Q: The target is a JAB domain-containing protein from Adhaeribacter.

Its sequence is: MNKKINTVREIRLQYRSRITREAPVITTSEEAYQVLKNYYDPDYLGIREEIIILYLNNANKVLGVYRGFSGGMTATVVDIRLILAVALKGLSTGIIISHNHPSGSLTASEADKKLTHQLKKAGELFGIKVLDHVIVSPQGTFLSFADEGLL

The starting minibinder is: DDDDDEEIDELIEVIKAFLKKFGFDDIDDEFVENMKRRIKANRKLYAAMVSLLQEFAGFDFDADDDQ

This is the structural model for those sequences.
Amino acid sequence: MNKKINTVREIRLQYRSRITREAPVITTSEEAYQVLKNYYDPDYLGIREEIIILYLNNANKVLGVYRGFSGGMTATVVDIRLILAVALKGLSTGIIISHNHPSGSLTASEADKKLTHQLKKAGELFGIKVLDHVIVSPQGTFLSFADEGLL
Amino acid sequence: DDDDDEEIDELIEVIKAFLKKFGFDDIDDEFVENMKRRIKANRKLYAAMVSLLQEFAGFDFDADDDQ
């Protein structure tokens, strides 16, 4: 299997975006999904879990994307301190966290819910809101925690 | 008040220390000024930020330990 040519490190540092008209504004879960799906590798959506995080400003404009966690939504894989450090460094006020379920299931696990609530609680102290958690399937469907009242 | 300015400067240093733990050593003056403006504009979060950042600054290995 060929390695990704570009390093994960480069992706992790792309929160420094130019302020451009191309930066998306997210007002709905569908819009969040349309942005997020561009950052998942379609070859791996059915194979392994990846975690992708969008960082937004007060106008819900995407300032950056962080793609640095691989594996399940657990405290061992997801470092809430790093997520918040990235948000502070980028001067973000909003976060959308996402991960994919290779099986195609759109059911939020208890681990998904627990980590989301922990991130939400910690972010509030920094003035950083968790706007949504989106679960992505290989079939082009998604579940939004915000839509389902799971936030 | 000079005491408020000193507290804000102290908080900025705690934020820098927190960011440094994750490899963000390149903190310029623009970031510092923006963060000071954010703190001043949102006084409701001041006490919460101080408490949280002090916990993170001293709590490098065991964030869940609430003994």

A: All structures and shifts in binding here come from a computational model that scores predicted interfaces, not from measurement.

Q: What happens with F to Y at position 18 and L to F at position 53 of the binder?

A: This variant is inferior to the start by the score. It adds a hydroxyl in the first helix and a bulkier side chain in the second. Neither sequence docks in a reliable position, so contacts cannot explain the difference. The start remains the parent sequence, the best so far and the basis for the next variant.

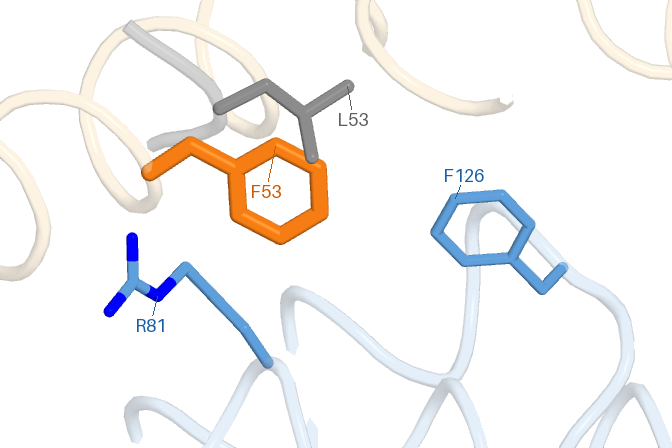
L to F at position 53 near target R81 and F126, with the old side chain gray, the new one orange and target residues blue. These views use one predicted model apiece and draw its polar contacts as dashes; only those that persist from model to model count as bonds in the text.

Q: And F to A at position 22 with F to M at position 31?

A: By the score, that is also inferior, and it is dropped. Each helix loses an aromatic ring, but the binder's placement is still too uncertain to say what those rings touch.

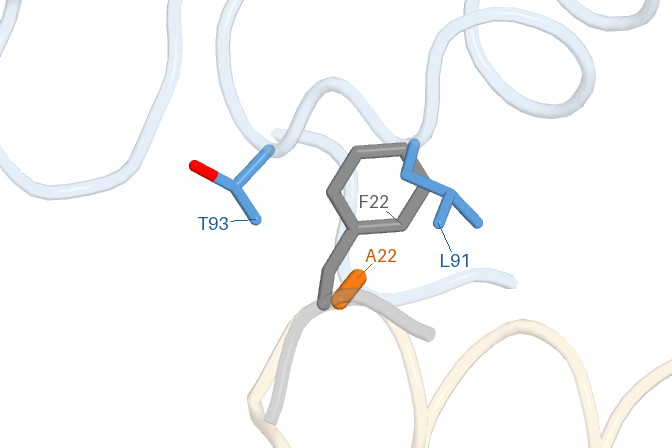
F to A at position 22, with target L91 and T93.

Q: What about R to Y at position 38?

A: It comes out inferior, so the parent sequence stays. A neutral ring replaces a positive charge in the second helix, again without a dependable pose to interpret.

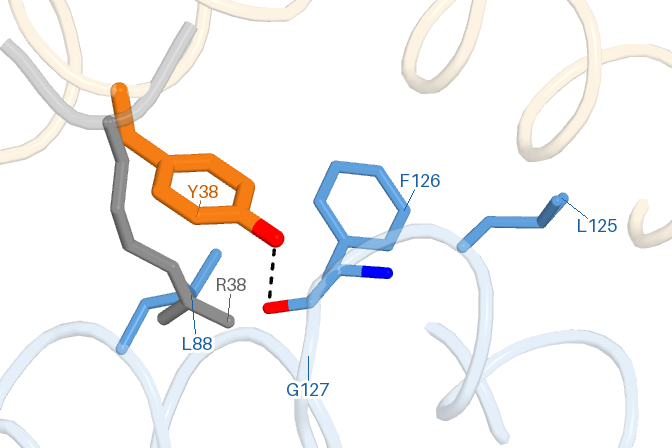
R to Y at position 38, with target L88, L125, F126 and G127.

Q: How does F to Y at position 31 fare with F to G at position 59?

A: The pair is superior by the score and gives the new parent sequence. A defined pose now emerges. Binder Y31, in the second helix, rests against target L88, K89 and L91 and hydrogen-bonds to the backbone of L88. Binder G59, in a loop, makes no lasting contact. Tyrosine plausibly anchors the helix by adding a hydrogen-bond donor to a nonpolar ring, though removing the loop's phenylalanine may also help.

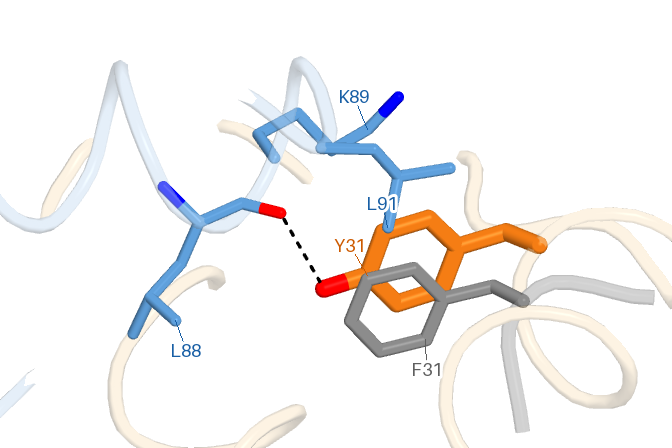
F to Y at position 31, with target L88, K89 and L91.

Q: What does D to L at position 65 do?

A: The score marks it as inferior, and it is not kept. The loop aspartate has no stable contact, and leucine only grazes target Q118. The binder shifts, gaining some contacts but bringing its K21 near target R81, where the two positive charges may repel.

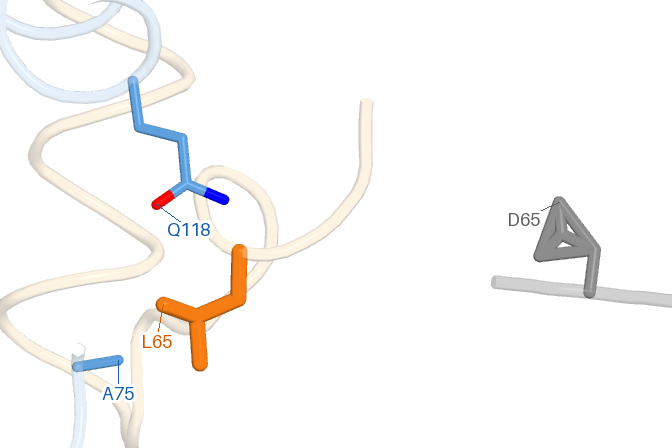
D to L at position 65, with target A75 and Q118.

Q: And M to N at position 49?

A: That is superior by the score and joins the parent sequence. In the second helix, methionine lies against target L88 and F126, whereas the shorter, polar asparagine meets target L125. As the pose moves, binder R38 trades a hydrogen bond to the backbone of target L91 for bonds to the backbones of S92 and F126, and binder F18 moves from target F126 to R81. The gain may come from this reseating.

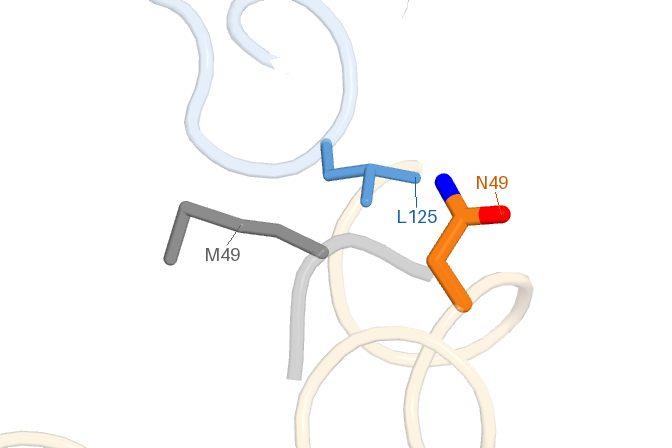
M to N at position 49, with target L125.

Q: What about R to Y at position 38 together with L to A at position 53?

A: This variant is far inferior and is discarded. Binder Y38 touches target T93 but lacks arginine's hydrogen bonds to target S92 and F126. Further along the second helix, alanine keeps leucine's contact with target F126 and loses L125. Either loss could matter, despite new contacts elsewhere.

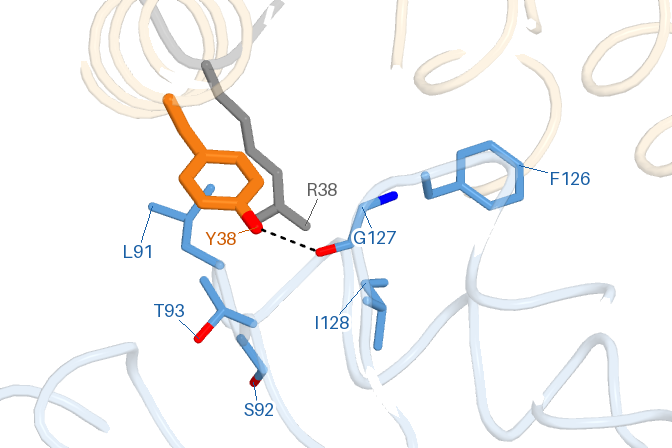
R to Y at position 38, with target residues including S92, T93 and F126.

Q: How about F to L at position 22?

A: By the score it is markedly inferior, so phenylalanine stays. From the first helix, its ring covers target R81, L82 and A85; with leucine, the binder has no reliable placement. Nonpolar character alone seems insufficient, and the ring's breadth is probably needed.

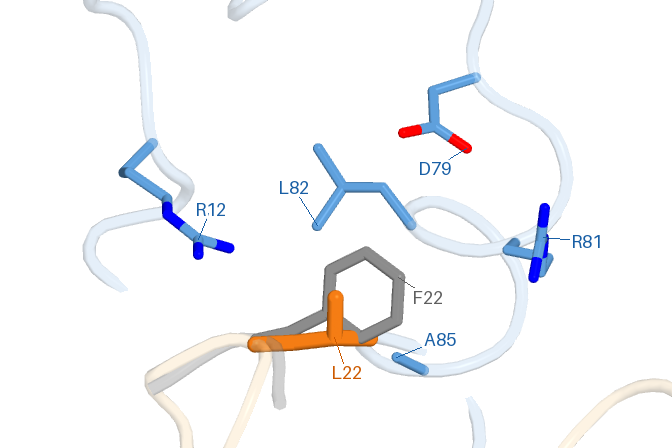
F to L at position 22, with target residues including R81, L82 and A85.

Q: And D to A at position 26?

A: It is far inferior by the score and is left out. This loop aspartate only brushes target K89, yet the pose becomes uncertain without it. So slight a contact does not explain the drop; an effect on loop shape or longer-range charge attraction is possible.

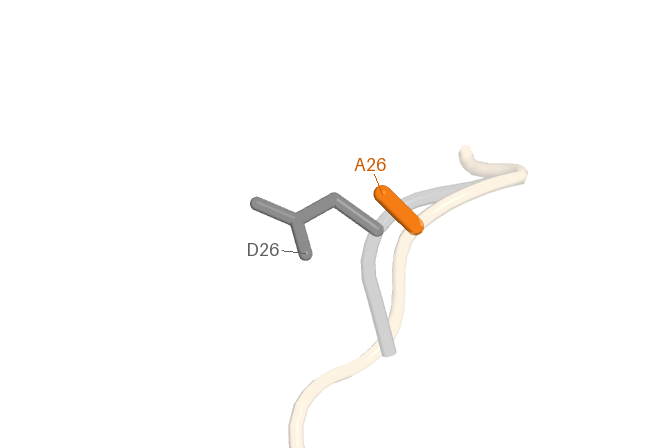
D to A at position 26, with no target residue near enough to be drawn.

Q: What comes of F to D at position 18 with Y to V at position 31?

A: The result is greatly inferior, and neither change is kept. Binder D18 forms a salt bridge with target R81, replacing the ring's packing across R81, A85 and L88. Binder V31 touches only target K89 and loses the hydrogen bond to L88. In the shifted pose, binder F22 and F24 also leave target A85. A salt bridge apparently cannot repay all that lost packing.

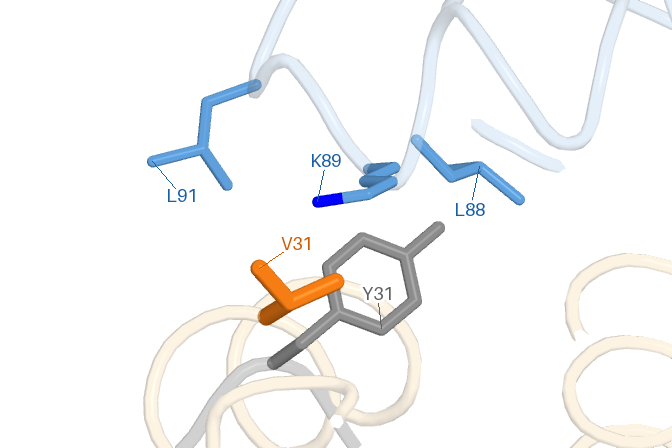
Y to V at position 31, with target L88, K89 and L91.

Q: What about V to I at position 14 with R to Y at position 38?

A: This combination is superior by the score, and both changes enter the parent sequence. Position 14, in the first helix, has no persistent target contact either way. Binder Y38 keeps a hydrogen bond to the backbone of target S92, gives up the one to F126, and lies against L88, L91 and S92. Binder F18, M35 and Y46 gain contacts with target L84, L91 and L88 respectively, while a few others lapse.

Tyrosine seems suited to this mix of leucines and exposed backbone. Still, the earlier variants carrying it are inferior to their parents, so any benefit depends on context, and binder I14 may contribute through the fold.

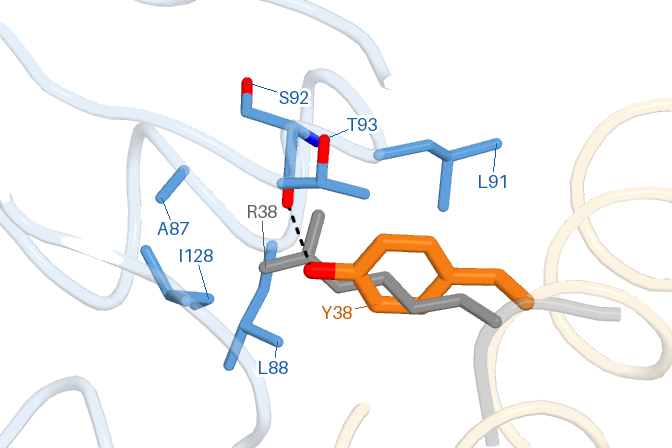
R to Y at position 38, with target residues including L88, L91 and S92.

Q: And F to L at position 18 with L to Y at position 45?

A: The score puts this well behind: it is far inferior and is dropped. Binder F18 spans target L84, A85 and L88, while leucine reaches only A85. In the second helix, Y45 settles on target G127 where leucine skims E124, L125 and G127. The pose shifts, and binder N49 loses the hydrogen bond it now makes in the parent sequence to the backbone of target L125. Lost ring coverage is a plausible cause, though not an isolated one.

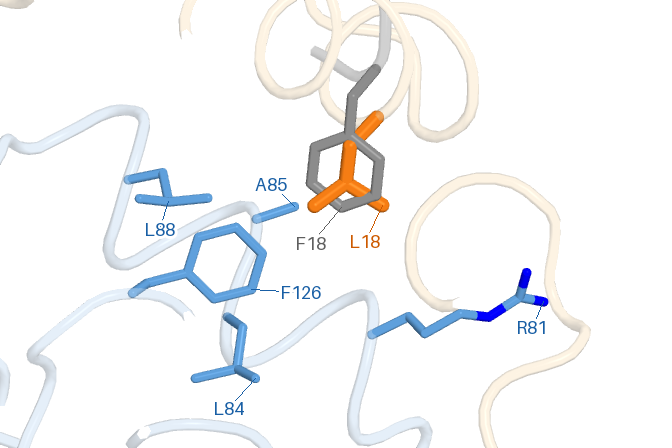
F to L at position 18, with target residues including L84, A85 and L88.

Q: How does L to A at position 53 do with D to L at position 65?

A: It is inferior by a wide margin, leaving the parent sequence unchanged. Binder L53 touches target L88 and F126, but alanine retains only F126. Binder L65 gains contact with target A122 and a hydrogen bond from its own backbone to target Q118. These loop contacts apparently fail to offset losses along the second helix, which also affect binder Y46 and N49.

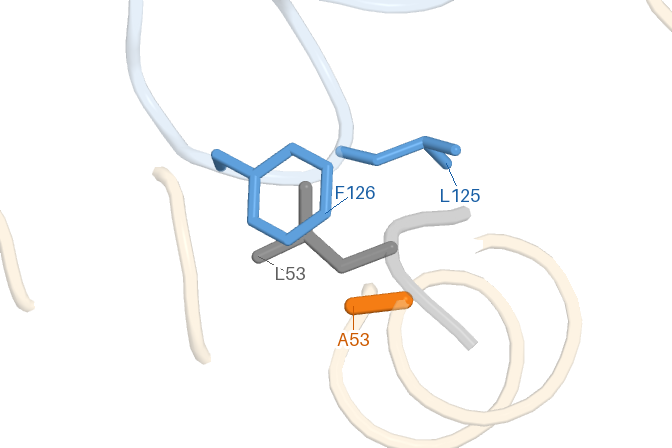
L to A at position 53, with target L125 and F126.

Q: What about Q to N at position 67?

A: The two sequences are about level by the score, and glutamine stays. Neither amide at the binder's end holds a contact with the target, which fits the lack of effect.

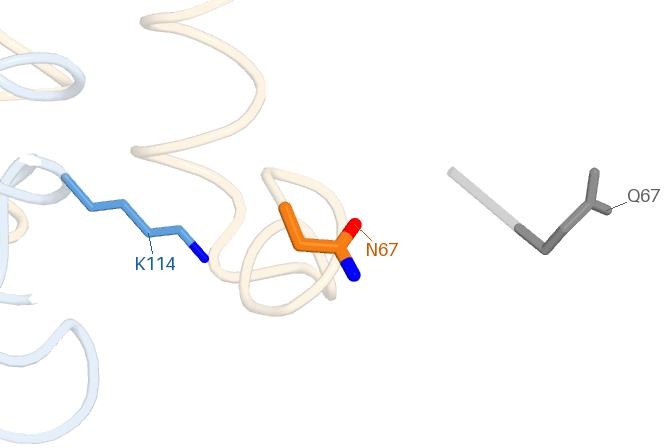
Q to N at position 67, with target K114.

Q: And L to A at position 53 with G to Q at position 58?

A: This one is far inferior by the score and is set aside. Alanine again loses target L88, while loop position 58 has no regular contact before or after. Binder Y38 also slips from target L88 and L91 toward T93. Every variant with A53 fares badly, which points to a need for leucine's reach, although that change never appears alone.

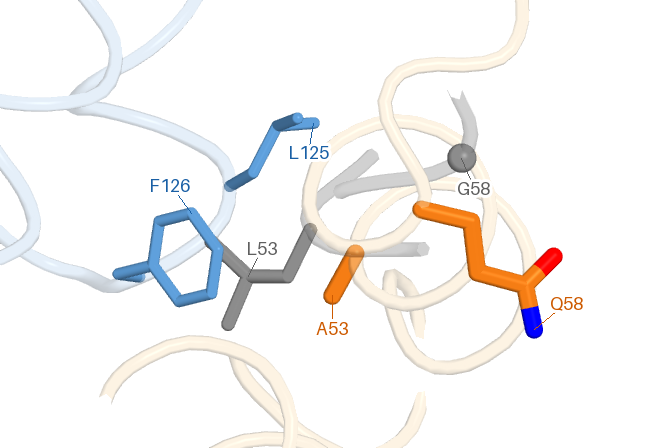
L to A at position 53 and G to Q at position 58, with target L125 and F126.

Q: What happens with L to K at both positions 19 and 45?

A: The variant is strongly inferior, and both leucines stay. Binder L19, in the first helix, sits against target A85 and K89, while binder L45 makes only glancing contact. With the lysines, no trustworthy pose remains. A positive charge beside target K89 could be unfavorable, but the two changes cannot be separated.

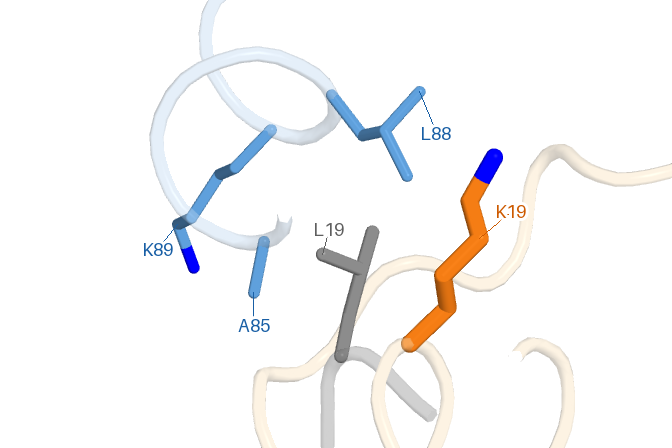
L to K at position 19, with target A85, L88 and K89.

Q: How about L to Y at position 19 with Y to L at position 31?

A: By the score, the swap is far inferior and is not adopted. Binder Y19 meets target L88 and K89 instead of A85 and K89. Binder L31 touches target L88 and L91, but has no hydroxyl and loses the parent sequence's hydrogen bonds to the backbones of L88 and K89. The pose moves, drawing binder M35 and Y38 off target L91. Those bonds may help hold the helix in register, though extra bulk at position 19 could also displace it.

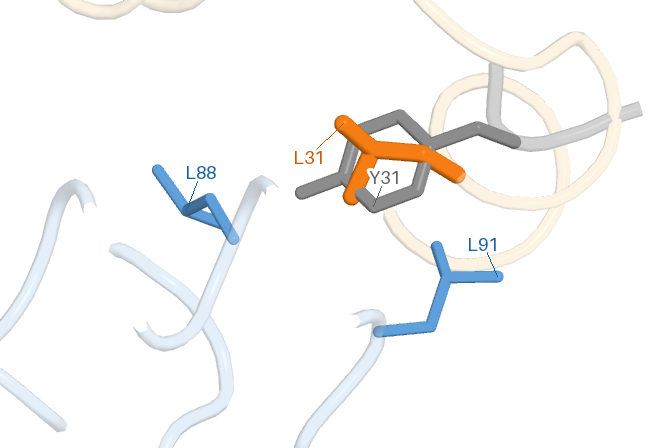
Y to L at position 31, with target L88 and L91.

Q: And F to Y at position 24 with F to V at position 56?

A: That pair is much inferior, so both phenylalanines remain. Binder F24, in a loop, lies on target A85, V86 and K89; tyrosine keeps K89 but exchanges the other two for L13. In the second helix, valine scarcely reaches target R81, against which binder F56 rests. The hydroxyl may suit the nonpolar spot poorly, valine may be too short, or both.

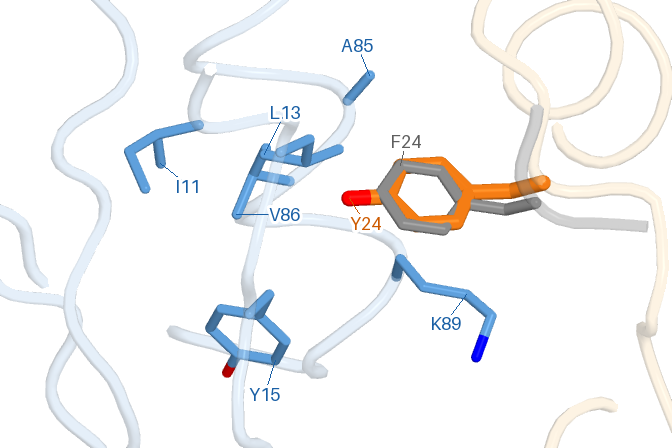
F to Y at position 24, with target residues including L13, A85, V86 and K89.

Q: What about F to V at position 18 with Y to I at position 31?

A: It is far inferior by the score and is not kept. In the parent sequence, these rings cover target L84, A85, L88, K89 and L91; without them, the binder cannot be placed with confidence. Both replacements are smaller and beta-branched, so they may cost helix stability as well as packing.

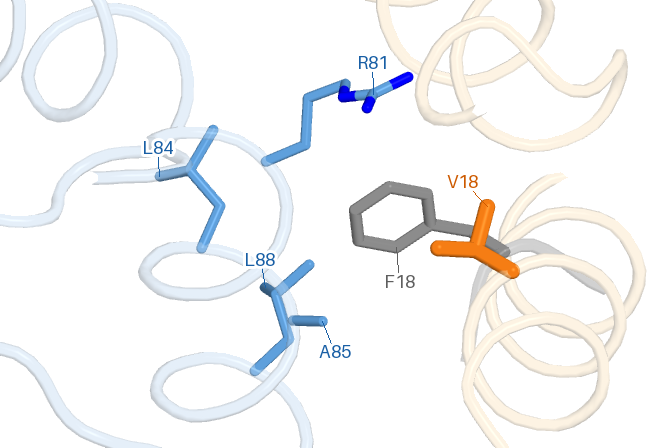
F to V at position 18, with target R81, L84, A85 and L88.

Q: Which design is best overall?

A: It carries V to I at position 14, F to Y at position 31, R to Y at position 38, M to N at position 49 and F to G at position 59. It is far superior to the start by the score, with a confidently predicted interface.

Its sequence is: DDDDDEEIDELIEIIKAFLKKFGFDDIDDEYVENMKRYIKANRKLYAANVSLLQEFAGGDFDADDDQ

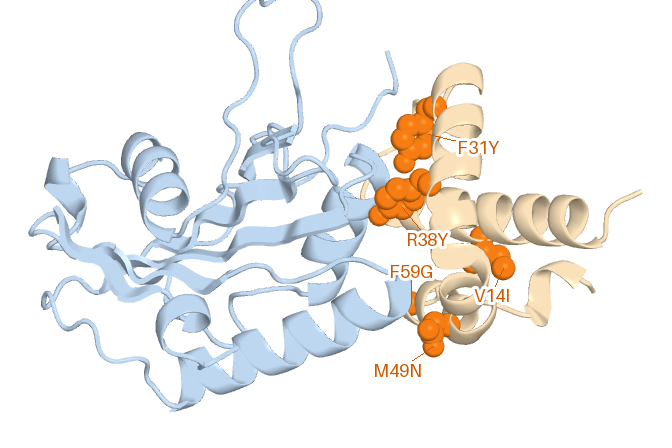
The whole final complex, with the target pale blue, the binder pale orange and side chains that differ from the start as orange spheres.

Q: What does this target want from a binder?

A: The predictions favor broad nonpolar coverage of the target helix from R81 to K89 and the neighboring L91, L125 and F126. On the binder, that means phenylalanines at positions 18, 22, 24 and 56, leucines at 19 and 53, and methionine at 35. Even target R81 and K89 serve as packing surfaces, presumably through their long carbon chains.

They also favor side chains that pack while hydrogen-bonding to the target's backbone: binder Y31 to target L88 and K89, Y38 to target S92, Y46 to target F126, and N49 to target L125. Support for binder M35 and Y46 rests on modelled contacts alone, and most other positions change only in pairs.

The predictions disfavor smaller side chains at binder positions 18, 22 and 53, aliphatic replacements for Y31, and new charges on the nonpolar face. They also favor keeping binder D26 over alanine, so a residue with little contact is not necessarily free to change.